# Stepwise changes to a minibinder against the SelB winged-helix domain

The target was a bacterial elongation factor SelB fourth winged-helix domain-containing protein.

Target sequence: MQVPSPDELINTLKLDRNTARKIIQLMVKENALVKISDDMLIHRATVDKLIADVKALKSKNPKMGVGEFKDLTGVSRKFAIPLLEYLDRQRVTRRVGDERMIL

Starting binder sequence: SQRFASELPLLQLGGRMARVRVEVEISRDEKGRLRARARAVVPEGPDRKSLIEFAAPLAATVARYQLTQQGKPPEETESAARQAKESVLAQL

Modelled complex:
């Protein structure tokens, strides 16, 4: 999985840098893009689906390891950890040792 | 008329990147009112609906930003942004 940094998004938008930065800032303010970390911006619908998919696992097994999360999302470990930390901050999960409990 | 474009790569679950492009056209009707039309270009596939749903606020944001930069009144700007969003959503 490849999550573009803000600078990579600016280059991909094929706009002058100032205009592209403003569009990205506005999209984040309007909650169409979600800031997972300083370097990681993701579509709101992707985050909503991620949260729904994680919550759906709770009834099967409320414990989720990083491996299981990677299988669910198809992302590499590089992106999995920031996403899991985001889920912790959103109180979708809680870290317990090397695993997460789905809340 | 004036034409603007924006393109944004979005991460999809499954690890694929999807490029979403919007093209926004701003014009005036016969009564001089600002009109906006927009078209989204997204890849075909199971994510198309979600990508169009993202492209709609992107088109509105492009319209709003550009018209604000031109000093247009807020009411006209928001009307055009709404029209751009609705135009993209009509592609569903």
């Amino acid at each position: 999985m490849q999550v573009p940094s803000p600078d990579e998004l600016i280059n991909t938008l094929k706009l002058d840098r100032n205009t592209a930065r403003k569009i990205i800032q506005l999209m984040v303010k309007e909650n169409a893009l979600v800031k997972i970390s300083d370097d990681m911006l993701i579509h709101r619908a992707t985050v909503d689906k991620l949260i729904a998919d994680v919550k759906a696992l709770k009834s099967k097994n409320p414990k989720m390891g990083v491996g299981e999360f990677k299988d669910l999302t198809g992302v590499s470990r590089k992106f999995a950890i920031p996403l899991l930390e985001y889920l912790d901050r959103q109180r979708v999960t809680r870290r317990v040792g090397d695993e997460r409990m789905i809340l | 008329s004036q034409r603007f474009a924006s393109e944004l790569p979005l991460l999809q679950l499954g690890g694929r990147m999807a490029r979403v492009r919007v093209e926004v056209e701003i014009s005036r009707d016969e009564k001089g009112r600002l009109r906006a039309r927009a078209r989204a270009v997204v890849p075909e596939g199971p994510d198309r609906k979600s990508l169009i749903e993202f492209a709609a606020p992107l088109a509105a944001t492009v319209a709003r930003y550009q018209l604000t930069q031109q000093g247009k009144p807020p009411e006209e700007t928001e009307s055009a942004a709404r029209q751009a969003k609705e135009s993209v959503l009509a592609q569903l």

All structures and effects described here were computed, with each design judged at its predicted interface, and none was measured.

## Step 1: E7P and L8K

E7P and L8K together made predicted binding far weaker. In the binder's first strand, Glu7 had only grazed the target, while Leu8 had rested against target Leu13 and Leu33. The variant could not be placed reliably. Proline can disrupt a strand and lysine brings charge to a nonpolar patch, so either change could have been responsible. The starting design remained the incumbent.

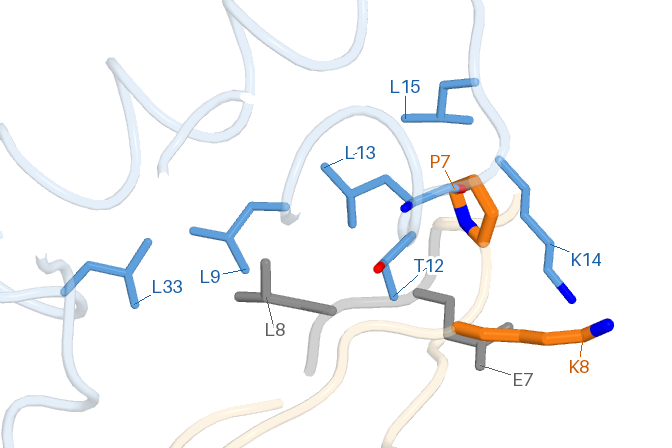
E7P and L8K laid onto the earlier pose near target Leu13, Lys14 and Leu33, with old side chains gray, new ones orange and target residues blue. Each close-up shows one of several predicted models, with close polar atoms joined by dashes; the discussion ignores those that don't recur across predictions.

## Step 2: E7R and F54T

The model of E7R with F54T showed severely impaired binding. Phe54, in the binder's first helix, had covered target Met27, Ala32, Leu33 and His43, whereas Glu7 had been peripheral. No dependable pose emerged. Small, polar threonine probably could not replace the ring, although the charge reversal at position 7 was not tested separately. Neither change was kept.

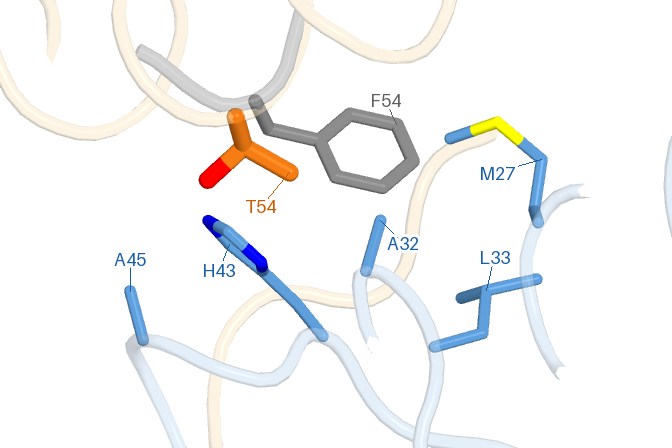
F54T laid onto the earlier pose, with target Met27, Ala32, Leu33 and His43.

## Step 3: P57E

For P57E, the predicted change in binding was an increase. Pro57, in the first helix, had leaned on target Ala32; Glu57 only brushed target Met27. The binder shifted, and its Leu10 met target Leu41, its Leu11 formed a backbone hydrogen bond with Leu41, and its Val62 reached target Ile23. Binder Leu8 left target Leu13, and binder Pro9 left target Leu9 and Thr12.

Since glutamate itself touched so little, the benefit plausibly came from removing a helix-distorting proline and letting the binder settle differently. This variant became the incumbent.

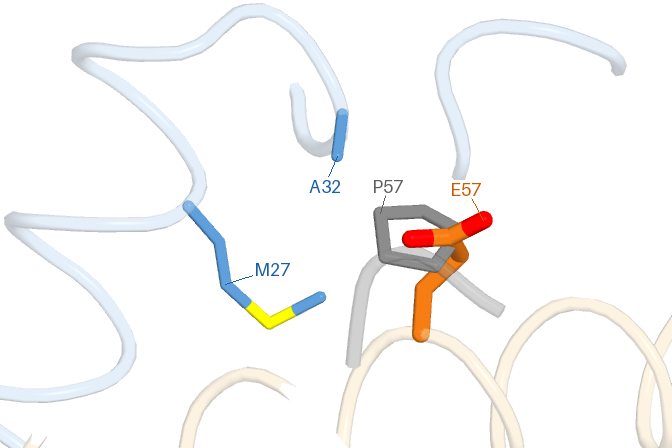
P57E beside target Met27 and Ala32.

## Step 4: Q66D

The predicted effect of Q66D on binding, judged against the incumbent, was a large reduction. Gln66, in the first helix, had made only a glancing contact with target Thr19, yet the variant had no trustworthy pose. That contact did not explain so large a loss, though aspartate's poor fit within helices may have contributed. Gln66 stayed.

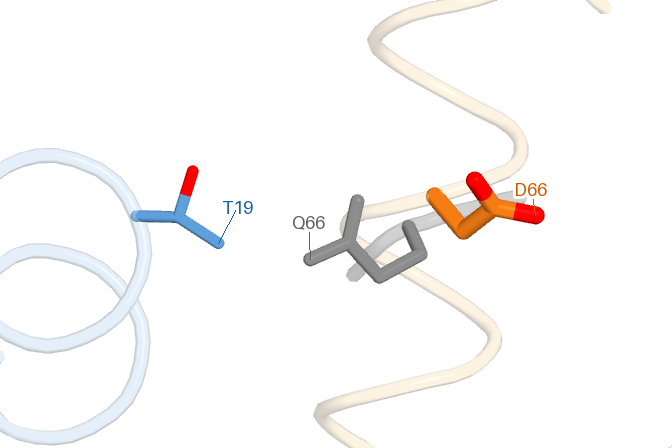
Q66D near target Thr19.

## Step 5: L11F

Following L11F, the target was expected to be bound better than by the incumbent. Leu11, in the binder's first strand, had touched target Ile42 and Val75. Phe11 kept these contacts and the backbone hydrogen bond to Leu41, and also reached Met40 and Phe79. The larger ring appeared to fill this hydrophobic pocket more completely.

Binder Glu7 also gained target Leu15, binder Leu10 moved from target Leu41 to Ile42 and His43, and binder Val62 lost target Ile23. L11F was carried forward.

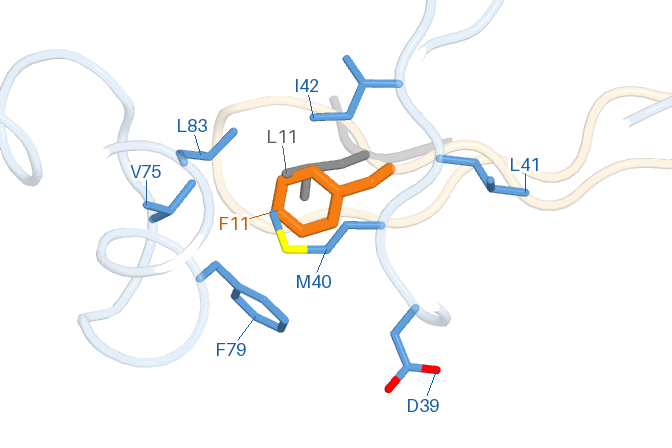
L11F among target Met40, Leu41, Ile42, Val75 and Phe79.

## Step 6: F11Y

F11Y made predicted binding weaker. Tyr11 preserved the backbone bond and the contacts with target Met40, Ile42 and Phe79, but exchanged Val75 for Val3. Binder Glu7 lost target Leu15. The added hydroxyl was probably a poor match for the nonpolar pocket, and Phe11 was retained.

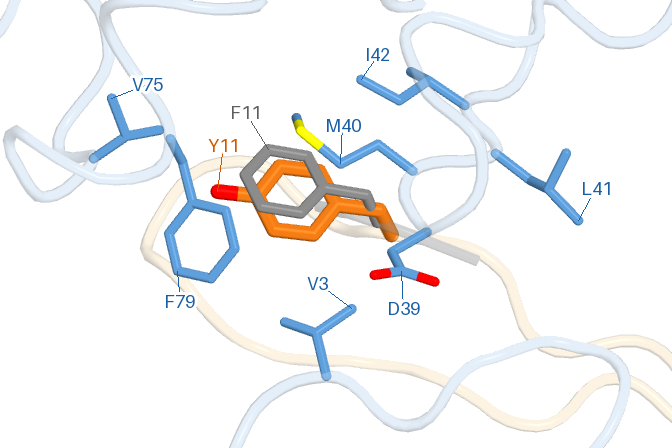
F11Y with target Val3, Met40, Ile42, Val75 and Phe79.

## Step 7: L8W and F54T

L8W was modeled with F54T, and the pair appeared to impair binding greatly. Binder Leu8 now lay against target Ile24, and Trp8 extended to Leu9, Leu13 and Ile23 as well. Thr54, however, kept only target His43, giving up Met27 and Leu33. The pose shifted, drawing binder Phe11 away from target Met40 and toward Val3 and Thr46, and binder Leu10 off target Ile42.

Both variants containing F54T had fared badly, which suggested a need for the ring without isolating it; bulky tryptophan could also have displaced the strand. The incumbent stood.

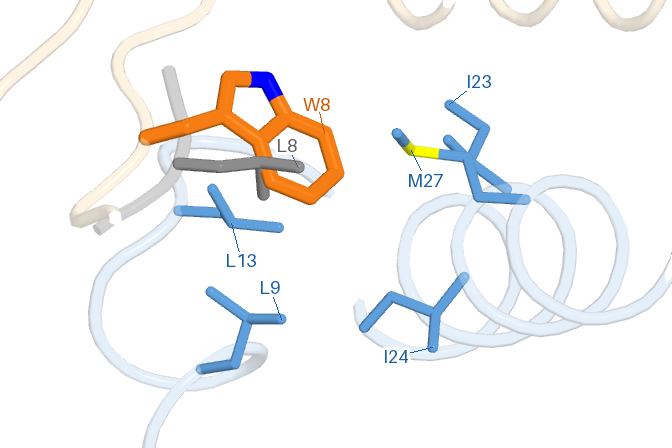
L8W with target Leu9, Leu13, Ile23 and Ile24, with the old binder laid onto the new pose.

## Step 8: L13T and T61F

For L13T with T61F, the computed change in binding was a steep decrease. Binder Leu13, in the loop after the first strand, had rested on target Thr46, which Thr13 only skimmed along with Thr73. In the first helix, Phe61 kept target Leu26 and Met27 but traded Ile23 for Glu30 and Ala32. The binder moved, breaking the salt bridge between its Arg64 and target Glu30.

Crowding by the ring, weaker loop packing, or both could have caused the loss. Both changes were dropped.

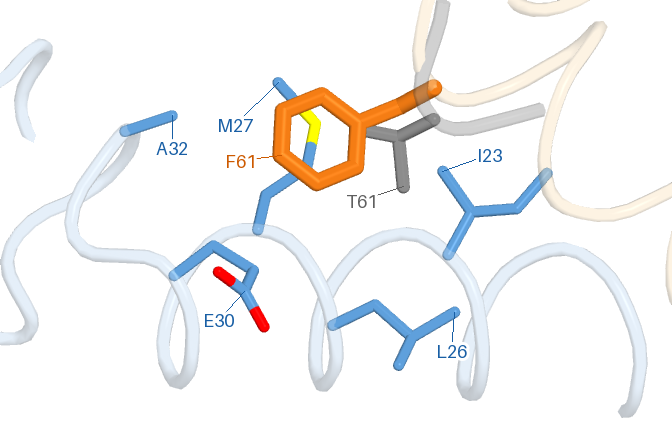
T61F with target Ile23, Leu26, Met27, Glu30 and Ala32.

## Step 9: L13H

Against the incumbent, the modeled effect of L13H was a large reduction in binding. His13 lay against target Lys49 instead of Thr46, and the pose shifted. Binder Pro9 regained target Leu9 and Thr12, but binder Glu7, Leu8 and Leu10 lost target Leu15, Ile24 and Ile42, respectively. A polar ring seemed unable to seat this loop as leucine had, with consequences along the adjoining strand. Leu13 stayed.

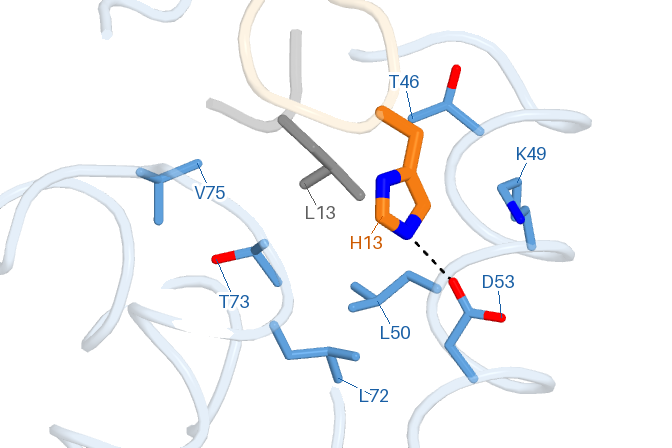
L13H near target Thr46, Lys49, Leu50 and Thr73.

## Step 10: E53R

After E53R, the target was predicted to be bound about as well as by the incumbent. Glu53, in the first helix, had just reached target His43, and Arg53 made no lasting contact. Binder Glu7 lost target Leu15. Tolerance of a charge reversal suggested that position 53 contributed little. The change was not adopted.

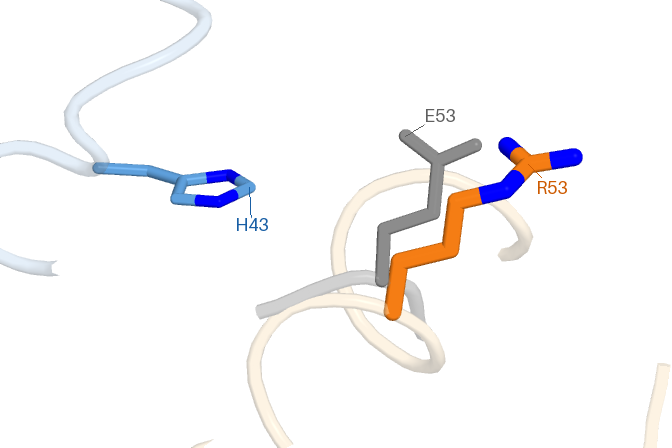
E53R near target His43.

## Step 11: L13F

L13F made predicted binding essentially no different. Phe13 kept target Thr46 and added Leu50, Thr73 and Leu83, while binder Glu7 lost target Leu15 and binder Leu10 lost target His43. Compared with histidine, this result suggested that the loop could accept a ring if it was nonpolar. The broader contact brought no net gain, however, and the incumbent was unchanged.

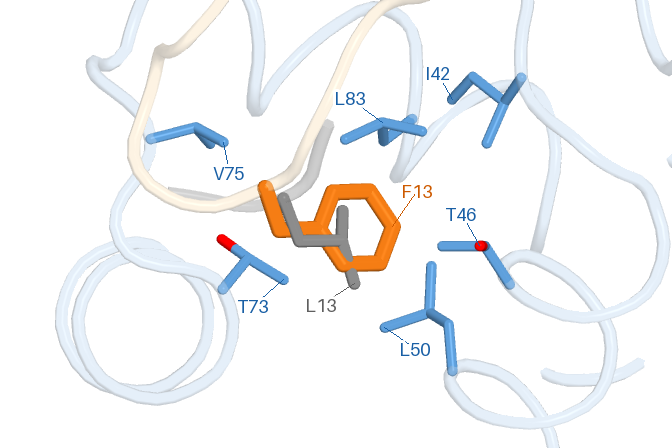
L13F with target Thr46, Leu50, Thr73 and Leu83.

## Step 12: F11H

The model of F11H pointed to impaired binding. His11 held the backbone bond to target Leu41 and still touched Met40 and Phe79, but lost Ile42 and Val75. Binder Glu7 again lost target Leu15. Smaller and more polar than phenylalanine, histidine presumably left the pocket underfilled. Phe11 remained.

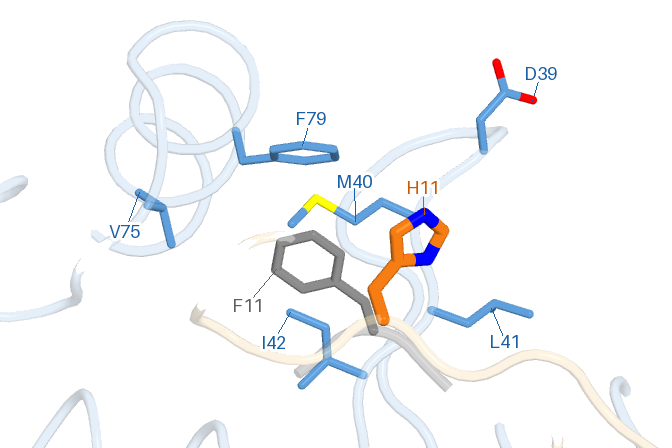
F11H with target Met40, Leu41, Ile42, Val75 and Phe79.

## Step 13: F11L and E78M

The predicted change in binding for F11L with E78M was a decrease. Leu11 retained the backbone bond and touched target Ile42 and Phe79, but not Met40 or Val75, and binder Leu10 lost Ile42. Position 78, in the binder's second helix, had no persistent target contact with either side chain. Because step 5 had compared leucine and phenylalanine directly, F11L was the likelier cause. Neither change was kept.

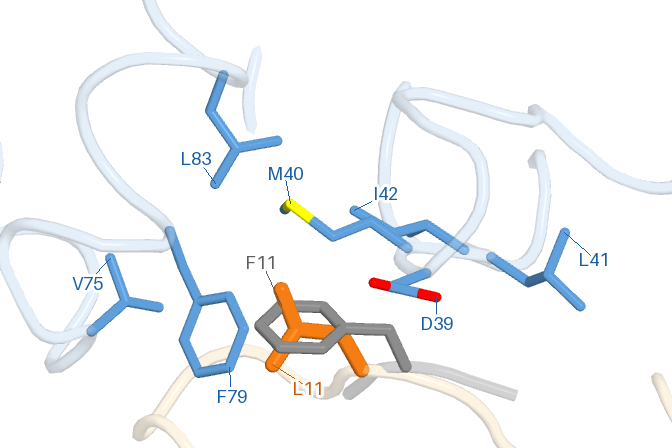
F11L with target Met40, Ile42, Val75 and Phe79.

## Step 14: L8V and S50L

The computed effect of L8V with S50L, relative to the incumbent, was an improvement in binding. In the first strand, Val8 contacted target Leu33 where Leu8 had contacted Ile24. In the first helix, Ser50 had only skirted target His43 and Thr46, whereas Leu50 settled against His43. Binder Val62 regained target Ile23.

Valine favors strands, and leucine favors helices and offers more nonpolar surface than serine, so either could have helped. The pair entered the incumbent together.

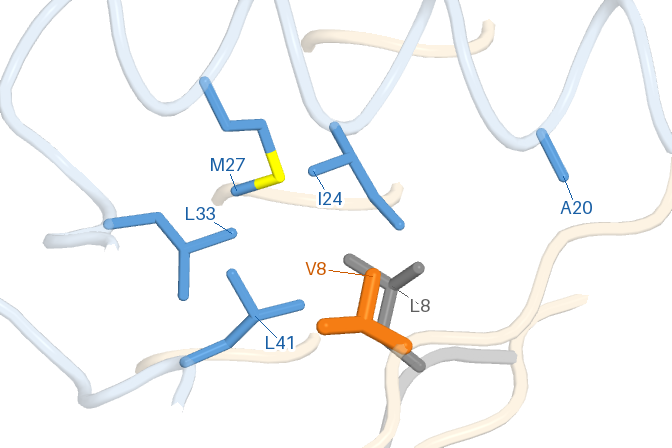
L8V with target Ile24, Met27, Leu33 and Leu41.

## Step 15: P9V

Following P9V, the target was expected to be bound about as well as before. Proline and valine at this first-strand position both made only marginal contact with target Leu41. Binder Arg39 gained a contact with target Pro4, without evident benefit. Unlike the proline at position 57, this one could be removed to little effect, and it was left in place.

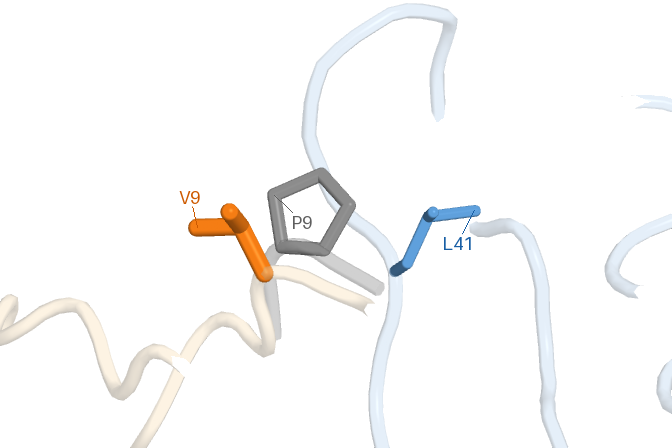
P9V beside target Leu41.

## Step 16: L10N

L10N made predicted binding much weaker. Leu10, in the first strand, had lain against target Ile42, next to the binder's Phe11. With asparagine there, no reliable placement was found. A short polar amide probably could not replace the hydrophobic support for this strand. The incumbent kept Leu10.

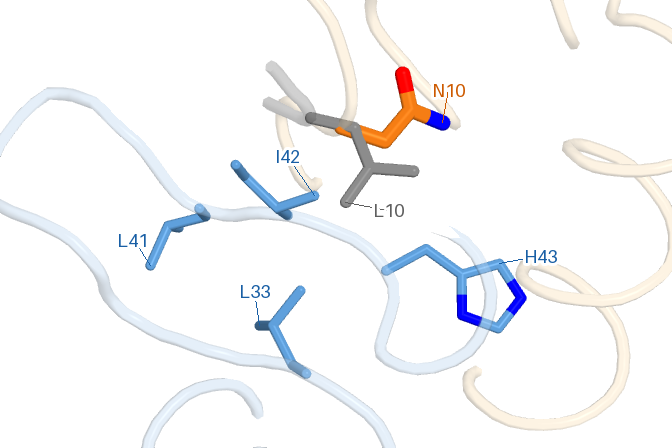
L10N laid onto the earlier pose, with target Leu33, Leu41, Ile42 and His43.

## Step 17: P9E and S87N

P9E was modeled with S87N and appeared to leave binding largely unaffected. Glu9, like proline, only grazed target Leu41, and position 87, in the second helix, formed no stable target contact before or after. Binder Leu10 lost its contact with target Ile42 at no apparent cost, so that contact alone could not explain step 16. Neither change was adopted.

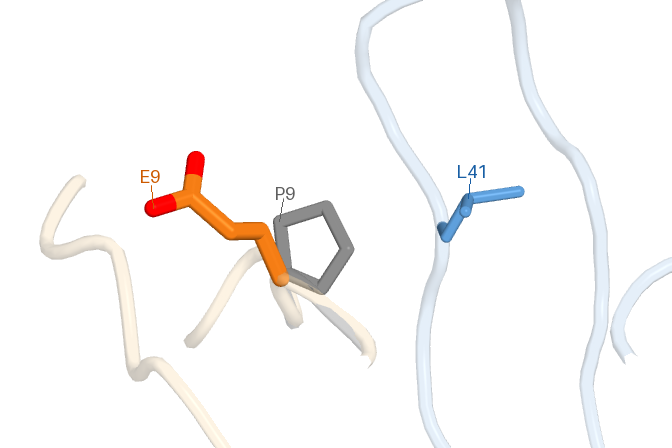
P9E beside target Leu41.

## The resulting design

The best design overall came from step 14 and carried L8V, L11F, S50L and P57E. It was predicted to bind far better than the starting design, with a confidently modeled interface.

Final binder sequence: SQRFASEVPLFQLGGRMARVRVEVEISRDEKGRLRARARAVVPEGPDRKLLIEFAAELAATVARYQLTQQGKPPEETESAARQAKESVLAQL

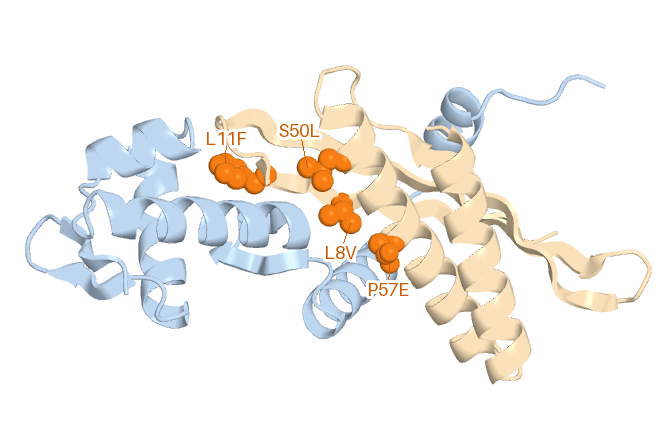
The final complex, with the target pale blue, the binder pale orange and side chains that differ from the start as orange spheres.

## What the predictions favored for this target

The predictions favored a largely hydrophobic interface carried by the binder's first strand, the following loop and the first helix. Position 11 preferred phenylalanine to leucine, tyrosine or histidine in the pocket of target Met40, Ile42, Val75 and Phe79, with its backbone bonded to Leu41. Position 10 favored leucine over asparagine. Position 13 accepted nonpolar leucine or phenylalanine at target Thr46, beside the backbone bond from binder Gly14 to target Thr73.

Along the helix, the favored design placed Phe54 against target Met27, Leu33 and His43, with Leu58, Thr61, Val62 and Tyr65 covering the target helix from Thr19 to Met27. Glutamate was preferred to proline at position 57. Compact Val8 and nonpolar Leu50 were favored as a pair, while positions 9 and 53 tolerated varied side chains.

The changes to avoid, according to the models, were polar replacements at positions 10, 11 and 13, and aspartate at 66. Proline or arginine at 7, lysine or tryptophan at 8, threonine at 54 and phenylalanine at 61 also warranted caution, though each was tried only alongside another change.